# Antibody mutations against a conjugal transfer protein

Target, a conjugal transfer protein: MEYKVQINSLDNFKAWSGGLTTLNTVRERGGVDTLTVICEDIFSGDIPTETTINDWLWFDSDFIYQALGYDDLLEAS

Starting antibody Fv: VH: QVQLVQSGAEVKKPGASVKVSCKAFGYTFSYYVMHWVRQAPGQGLEWVGWIIPVTGSTNYAQKFQGRVTMTRDTSISTAYMELSRLRSDDTAVYYCARQENYSTALGIWGQGTMVTVSS VL: DIQMTQSPSSVSASVGDRVTIACRASESNIDGLNWYQQRPGKAPQLLIYAVDNLESGVPSRFSGSGSGTDFTLTINSLQPEDFATYYCQQEYNKRFTFGGGTKLEIK

Folding the sequences together gives this model.
Amino acid sequence: MEYKVQINSLDNFKAWSGGLTTLNTVRERGGVDTLTVICEDIFSGDIPTETTINDWLWFDSDFIYQALGYDDLLEAS
Amino acid sequence: QVQLVQSGAEVKKPGASVKVSCKAFGYTFSYYVMHWVRQAPGQGLEWVGWIIPVTGSTNYAQKFQGRVTMTRDTSISTAYMELSRLRSDDTAVYYCARQENYSTALGIWGQGTMVTVSS
Amino acid sequence: DIQMTQSPSSVSASVGDRVTIACRASESNIDGLNWYQQRPGKAPQLLIYAVDNLESGVPSRFSGSGSGTDFTLTINSLQPEDFATYYCQQEYNKRFTFGGGTKLEIK
């Protein structure tokens, strides 16, 4: 049975691979508290596993950057 | 048991659109990236794109950009792929496949949906 | 996008043989390399993920190896049920590409 993660702040989340890249980018810009709220809103009603959170950070980084207003990190269309 | 069950075969004329569905069973649908992969008769596998169910974010192979739309309905654990302006070389079996959480590999595949485009 | 070249495109072998299938990436910066088996009329099945890890339920006669641009799938002691087409698949920057496939025929 996979343990579900309860996180007060994503700054405490032990990310890896591409998820860590995204999280460090957000840390450098001071956006971790806002990212935590976004994560809680997206996964509301069901607390995801660690791997689910890491895959979201990794694969959905453009969504995250857009939501945080980091437009300079988005690829031009 | 974990499985993906796709909608039935489709026959379309050039210029039409097709929408294929993929219903997930036995796991939490929103936790895994869903891919679409096609295979023309006698040909290899071709990646079409993926969708992240929790946000609806998508990424499409450049070849399909502008013609493919991937959506989902998380309330019924179902992913959709719509391909527009069909032409004869879109004739293929279209698979949905779940990306695993231990790798970027595609570990669970649907049975495939044959889409035939002919005059 | 990174292109994947598989060789050979087909191979004939006898039961009990050792078969090696090669996959070459056009660039060395791929993030993942996976192998799939597809039997005639069936959906593909994952065999090997992250270069050399066997998927659960895959017989130990299958193995993967490689690095950089060059990767191989090896089948030791070929069995009749191994008649199939094999595909490699790469992932880089969240985009995916399959190799052209290798058809394995049993003599």

The starting antibody sits against helical target residues, including I42, F43, T51, T52 and W58 through S61, and against the loop carrying D46 and P48. The site mixes hydrophobic side chains with hydroxyls and acids.

Antibody residues are marked VH or VL, and all others belong to the target. Numbering is sequential along each chain. Structures and outcomes alike are computed rather than measured, so any of them may be mistaken.

## Design 1

Is the VH V33->I variant better than, worse than or tied with the starting sequence?

Prediction: Far better. In CDR-H1, VH V33 has no steady contact with the target, whereas isoleucine reaches F59. The extra carbon probably fills a gap beside that aromatic ring. This design becomes the parent sequence.

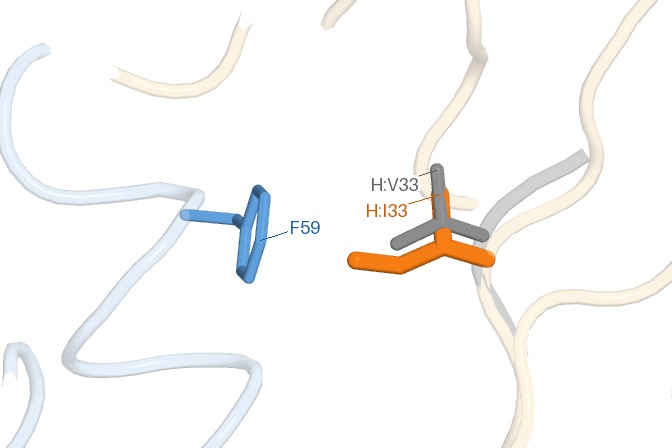
VH V33->I beside target F59, with the old side chain gray, the new one orange and the target blue. Throughout, dashed lines are the polar contacts of just the one model drawn; the discussion ignores those that don't recur across predictions.

## Design 2

Can VH T55->A/VH T104->A be expected to out-bind the parent sequence?

Prediction: No, it falls far short. VH T55 rests against target I42 and F63 and hydrogen-bonds to D60, while VH T104 lies against W58 and F59. The alanines only graze the target. Lost packing and the missing hydrogen bond are likely causes, though the cost cannot be divided between the mutations. Neither is kept.

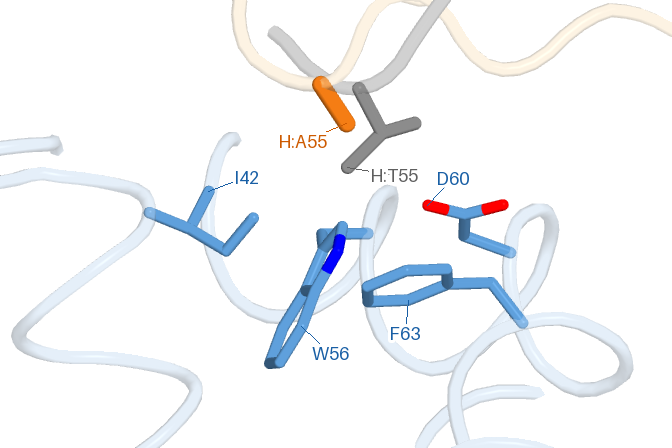
VH T55->A with target I42, W56, D60 and F63.

## Design 3

How does predicted affinity change with VH Y31->G/VH S103->Y?

Prediction: It holds about steady. Glycine at VH 31 gives up the tyrosine's packing against target D46, P48 and T52 and its hydrogen bond to the I47 backbone, but keeps its own backbone bond to T52. VH 103 makes no lasting contact in either form, and VL F96 loses touch with F59. The ring at VH 31 may be dispensable, although the contacts do not explain why these losses cost so little. The parent sequence stays.

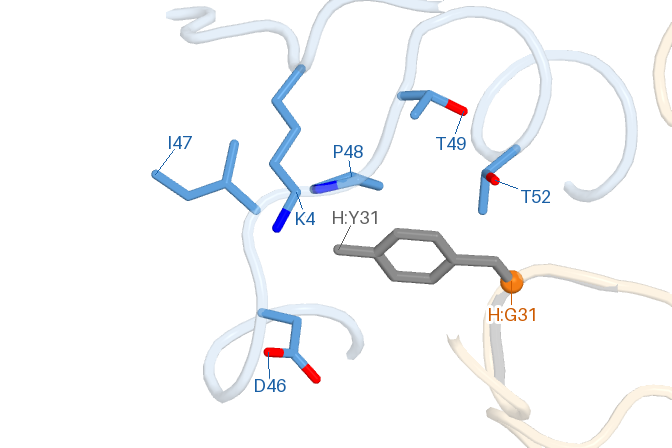
VH Y31->G with target D46, I47, P48 and T52.

## Design 4

Would VH I33->V/VH V54->I strengthen the modelled grip on the target?

Prediction: No, it weakens the grip. Valine at VH 33 loses the contact with target F59, while VH 54 meets I42 and F43 as either residue. Given Design 1, the reversal at VH 33 could account for the decline, so isoleucine at VH 54 is not shown to be harmful. Both mutations are dropped.

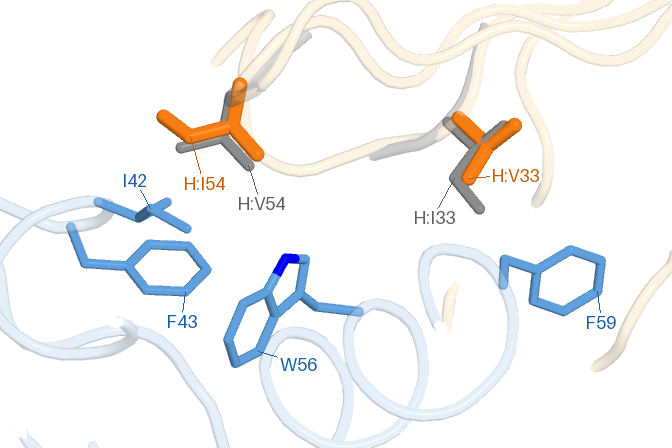
VH I33->V/VH V54->I with target I42, F43, W56 and F59.

## Design 5

Which tag fits VL E91->G against the parent sequence: better, worse or tie?

Prediction: Worse. VL E91, in CDR-L3, leans on target F59, which glycine scarcely reaches. Although glutamate is charged, its methylene groups can cover a ring. Glycine probably forfeits that cover and may also loosen the loop. The glutamate stays.

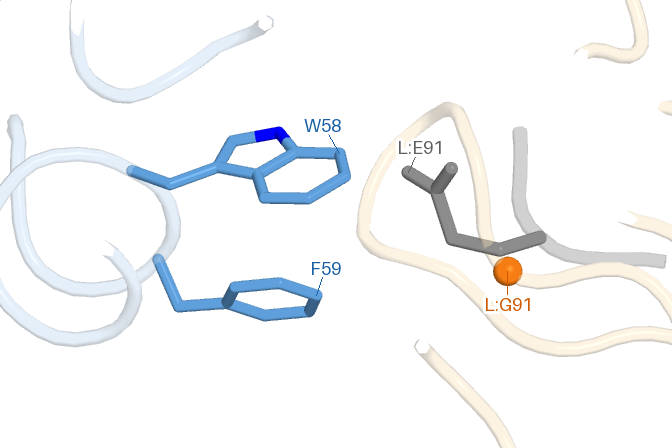
VL E91->G with target W58 and F59.

## Design 6

Is VL K94->N predicted to out-bind the parent sequence?

Prediction: No, it falls far short. VL K94, also in CDR-L3, lies along target W58 and F59 and hydrogen-bonds to S61. The variant cannot be placed reliably on the target, so its contacts are unknown. Lysine plausibly suits this spot because its long stem covers the rings while its amine reaches the hydroxyl, a span asparagine lacks. The parent sequence is unchanged.

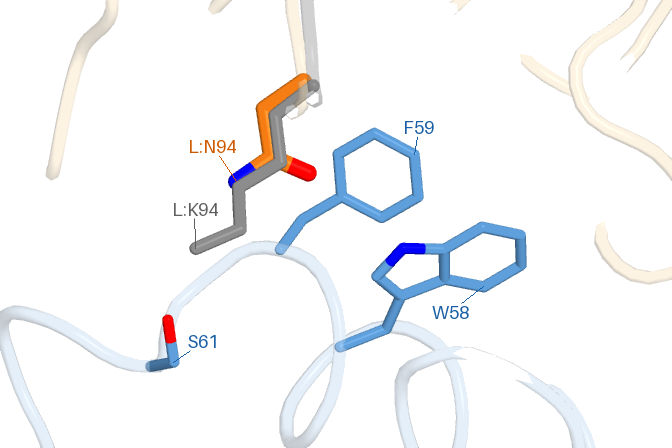
VL K94->N laid onto the parent's pose, with target W58, F59 and S61.

## Design 7

What happens to predicted affinity with VH I52->R/VL E91->Y?

Prediction: It falls sharply. In the parent, VH I52 of CDR-H2 sits against target F59 and D60, and VL E91 also touches F59. No dependable pose emerges for the variant. Larger side chains may crowd F59, but neither mutation can be blamed individually. Neither carries forward.

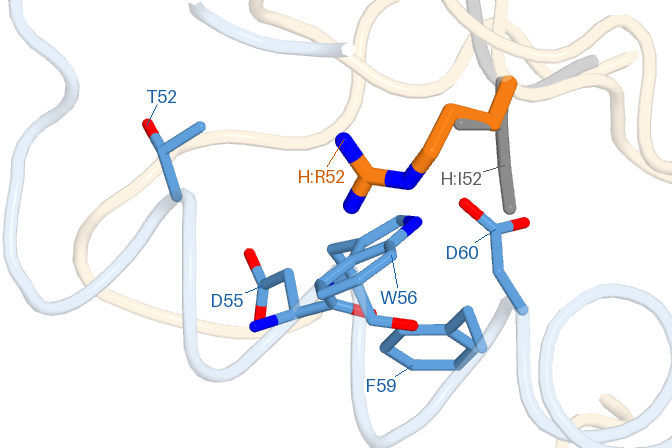
VH I52->R with target D55, W56, F59 and D60.

## Design 8

Would VH Y31->H/VH N101->D strengthen predicted binding?

Prediction: Yes, it strengthens binding. Histidine at VH 31 keeps the packing against target D46, P48 and T52 and adds F43, though the hydrogen bonds to I47 and T52 disappear. In CDR-H3, VH D101 stays against T51 and now bonds to it through its own backbone. Elsewhere, VL D31 gains a hydrogen bond to S17. Either mutation could supply the benefit, and both enter the parent sequence.

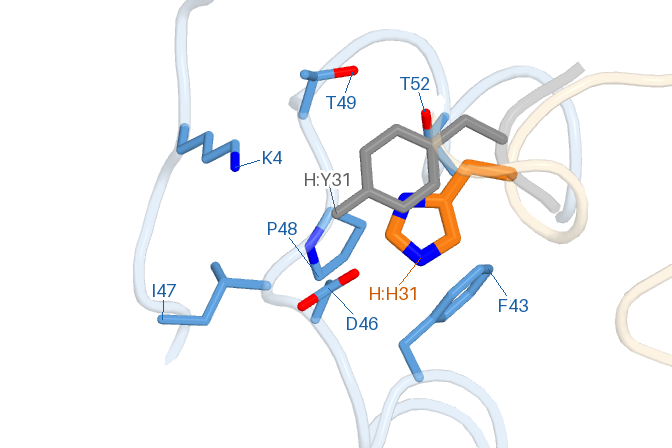
VH Y31->H with target F43, D46, P48 and T52.

## Design 9

Does VH S30->T/VH H31->N rate as better, worse or a tie?

Prediction: Better. VH S30 has no steady partner, but threonine hydrogen-bonds to target D46. Asparagine at VH 31 keeps only T52 from the histidine's packing, yet restores the hydrogen bonds to T52 and the I47 backbone.

CDR-H3 adjusts too: VH D101 now bonds to T51 through its side chain instead of its backbone, VH Y102 gains packing with W16 and a hydrogen bond to E50, and VH T104 leaves F59. The pair seems to improve the polar fit along the target loop, and this design becomes the parent sequence.

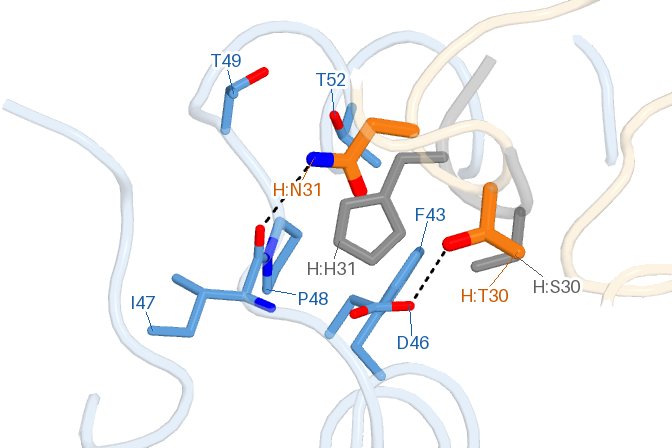
VH S30->T/VH H31->N with target F43, D46, I47, P48 and T52.

## Design 10

Can VH N31->Y/VL K94->V out-bind the parent sequence in the model?

Prediction: No, it falls far short. Tyrosine at VH 31 retains both hydrogen bonds and spreads over target D46 through T49. Valine at VL 94 still touches W58 and F59 but cannot bond to S61. Among other shifts, VH Y102 loses W16. Design 6 makes the missing lysine the likelier cause, though this pair does not isolate it. Both mutations are set aside.

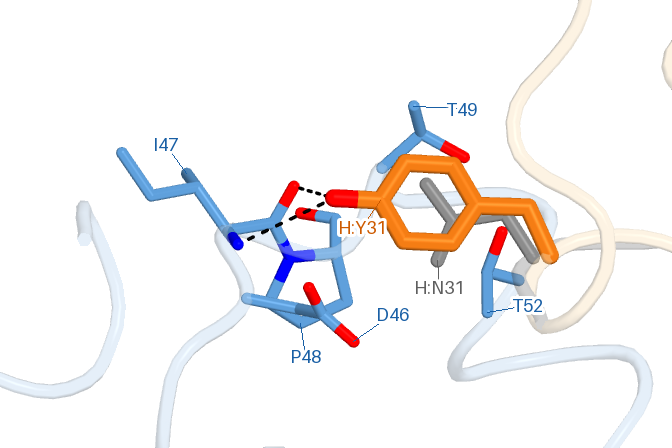
VH N31->Y with target D46 through T49 and T52.

## Design 11

How does predicted affinity respond to VH I33->V/VH Y102->G?

Prediction: It falls steeply. VH 33 again loses target F59. Glycine at VH 102 surrenders the packing with W16 and the hydrogen bonds to E50 and T51, making only a backbone bond to D55. Both losses plausibly contribute. The parent sequence stands.

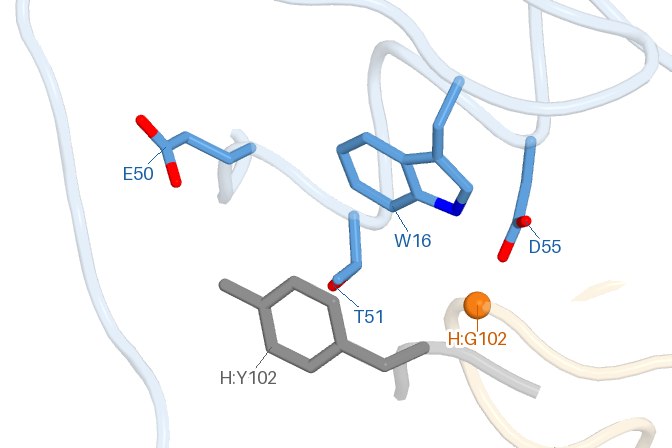
VH Y102->G with target W16, E50, T51 and D55.

## Design 12

Would VH N31->I/VH W50->F tighten the computed grip?

Prediction: No, it greatly weakens the grip. Isoleucine at VH 31 touches target T52 but makes neither of asparagine's hydrogen bonds. Phenylalanine at VH 50 still meets F59, with a smaller ring. VH T104 regains F59, but VH T28 loses D46, VH D101 its bond to T51, and VH Y102 its contact with W16. Since other residues are tolerated at VH 31, the tryptophan may matter, but its share is uncertain. Neither mutation is kept.

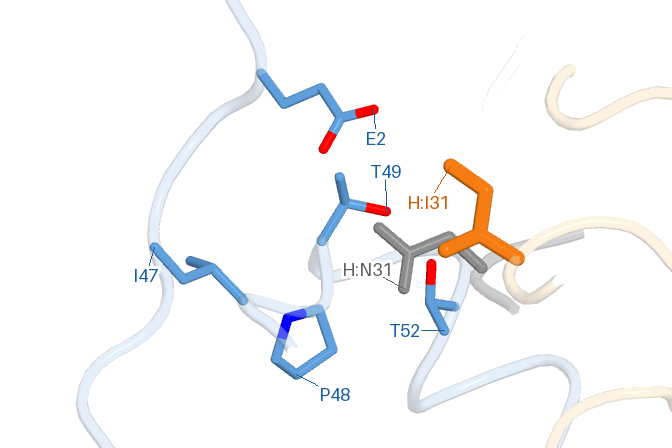
VH N31->I with target I47, P48, T49 and T52.

## Design 13

Is VH N31->F/VH Y102->G better, worse or tied?

Prediction: Worse. Phenylalanine at VH 31 trades hydrogen bonds for wider packing across target F43, D46, I47, P48 and T52, while VH T28 and VH T30 both lose D46. Glycine at VH 102 again exchanges W16, E50 and T51 for a backbone bond to D55. The added packing apparently cannot offset these losses, and the parent sequence remains.

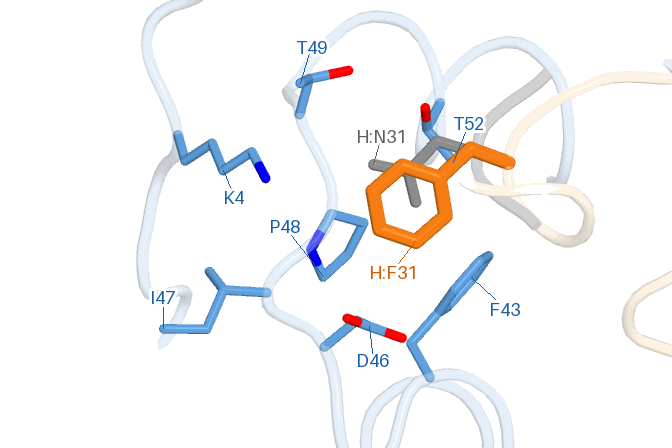
VH N31->F with target F43, D46, I47, P48 and T52.

## Design 14

Is VH V54->L expected to out-bind the parent sequence?

Prediction: No, it falls far short. Both side chains contact target I42 and F43, but their neighbours shift. VH T55 loses F63, VH T28 loses D46, and VH N31 swaps its bond to the I47 backbone for another to T52, while VH I33 picks up D55. Leucine branches farther from the backbone than valine or isoleucine, and that shape may nudge CDR-H1 and CDR-H2 out of position. The valine stays.

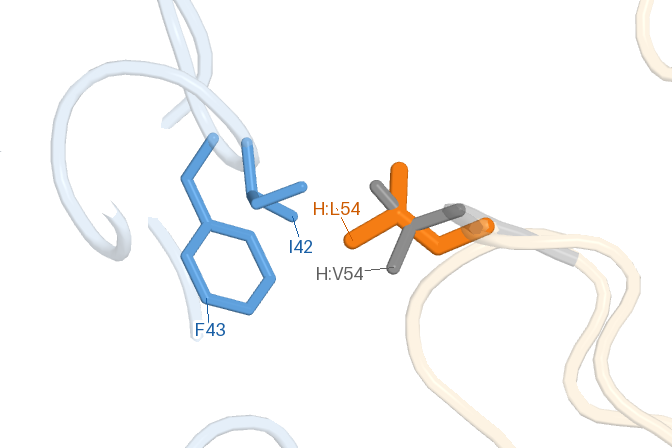
VH V54->L with target I42 and F43.

## Design 15

What change in predicted affinity follows VH T30->Y/VL D31->W?

Prediction: It falls sharply. Tyrosine at VH 30 touches target D46 without threonine's hydrogen bond. In CDR-L1, tryptophan at VL 31 meets S17 and W58 but loses aspartate's bond to S17. The bonds from VH N31 to I47 and from VH Y102 to T51 also vanish. Bulk seems a poor substitute for polar pairing at one or both positions, and neither mutation is kept.

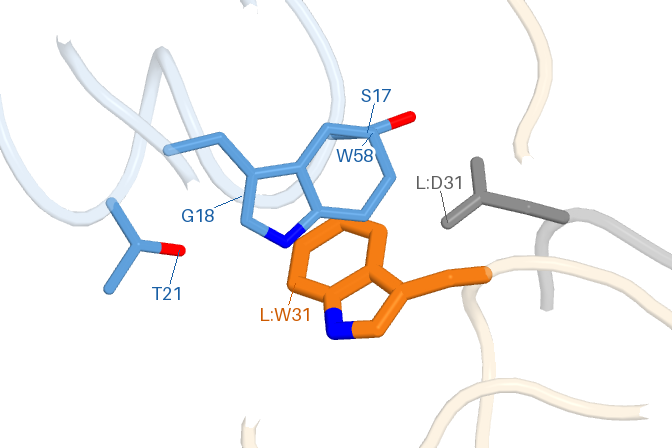
VL D31->W with target S17, G18, T21 and W58.

## What this target wants from a binder

Design 9 is the best overall, predicted to bind far better than the start. It carries VH S30->T/VH Y31->N/VH V33->I/VH N101->D.

Final sequence: VH: QVQLVQSGAEVKKPGASVKVSCKAFGYTFTNYIMHWVRQAPGQGLEWVGWIIPVTGSTNYAQKFQGRVTMTRDTSISTAYMELSRLRSDDTAVYYCARQEDYSTALGIWGQGTMVTVSS VL: DIQMTQSPSSVSASVGDRVTIACRASESNIDGLNWYQQRPGKAPQLLIYAVDNLESGVPSRFSGSGSGTDFTLTINSLQPEDFATYYCQQEYNKRFTFGGGTKLEIK

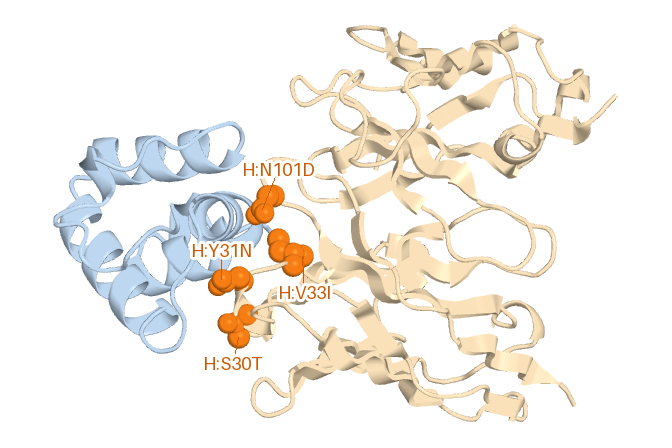
The final complex, with the target pale blue, the antibody pale orange and the side chains that differ from the start as orange spheres.

The predictions favor close packing around target W58 and F59. Single mutations support isoleucine at VH 33, glutamate over glycine at VL 91, and lysine at VL 94, which also reaches S61. VH W50, VH I52, VH Q99, VH T104 and VL F96 complete that enclosure. Beside it, compact VH V54 suits I42 and F43, while the hydroxyls of VH T55 and VH S57 pair with D60.

Toward the edges, the predictions favor small polar side chains at VH 30, VH 31, VH 101 and VL 31, with tyrosine at VH 102 reaching W16 and E50. These preferences come from paired mutations and are less certain.

They argue against trimming the side chains around F59, placing leucine at VH 54, or exchanging hydrogen bonds for bulky rings merely to touch more of the target.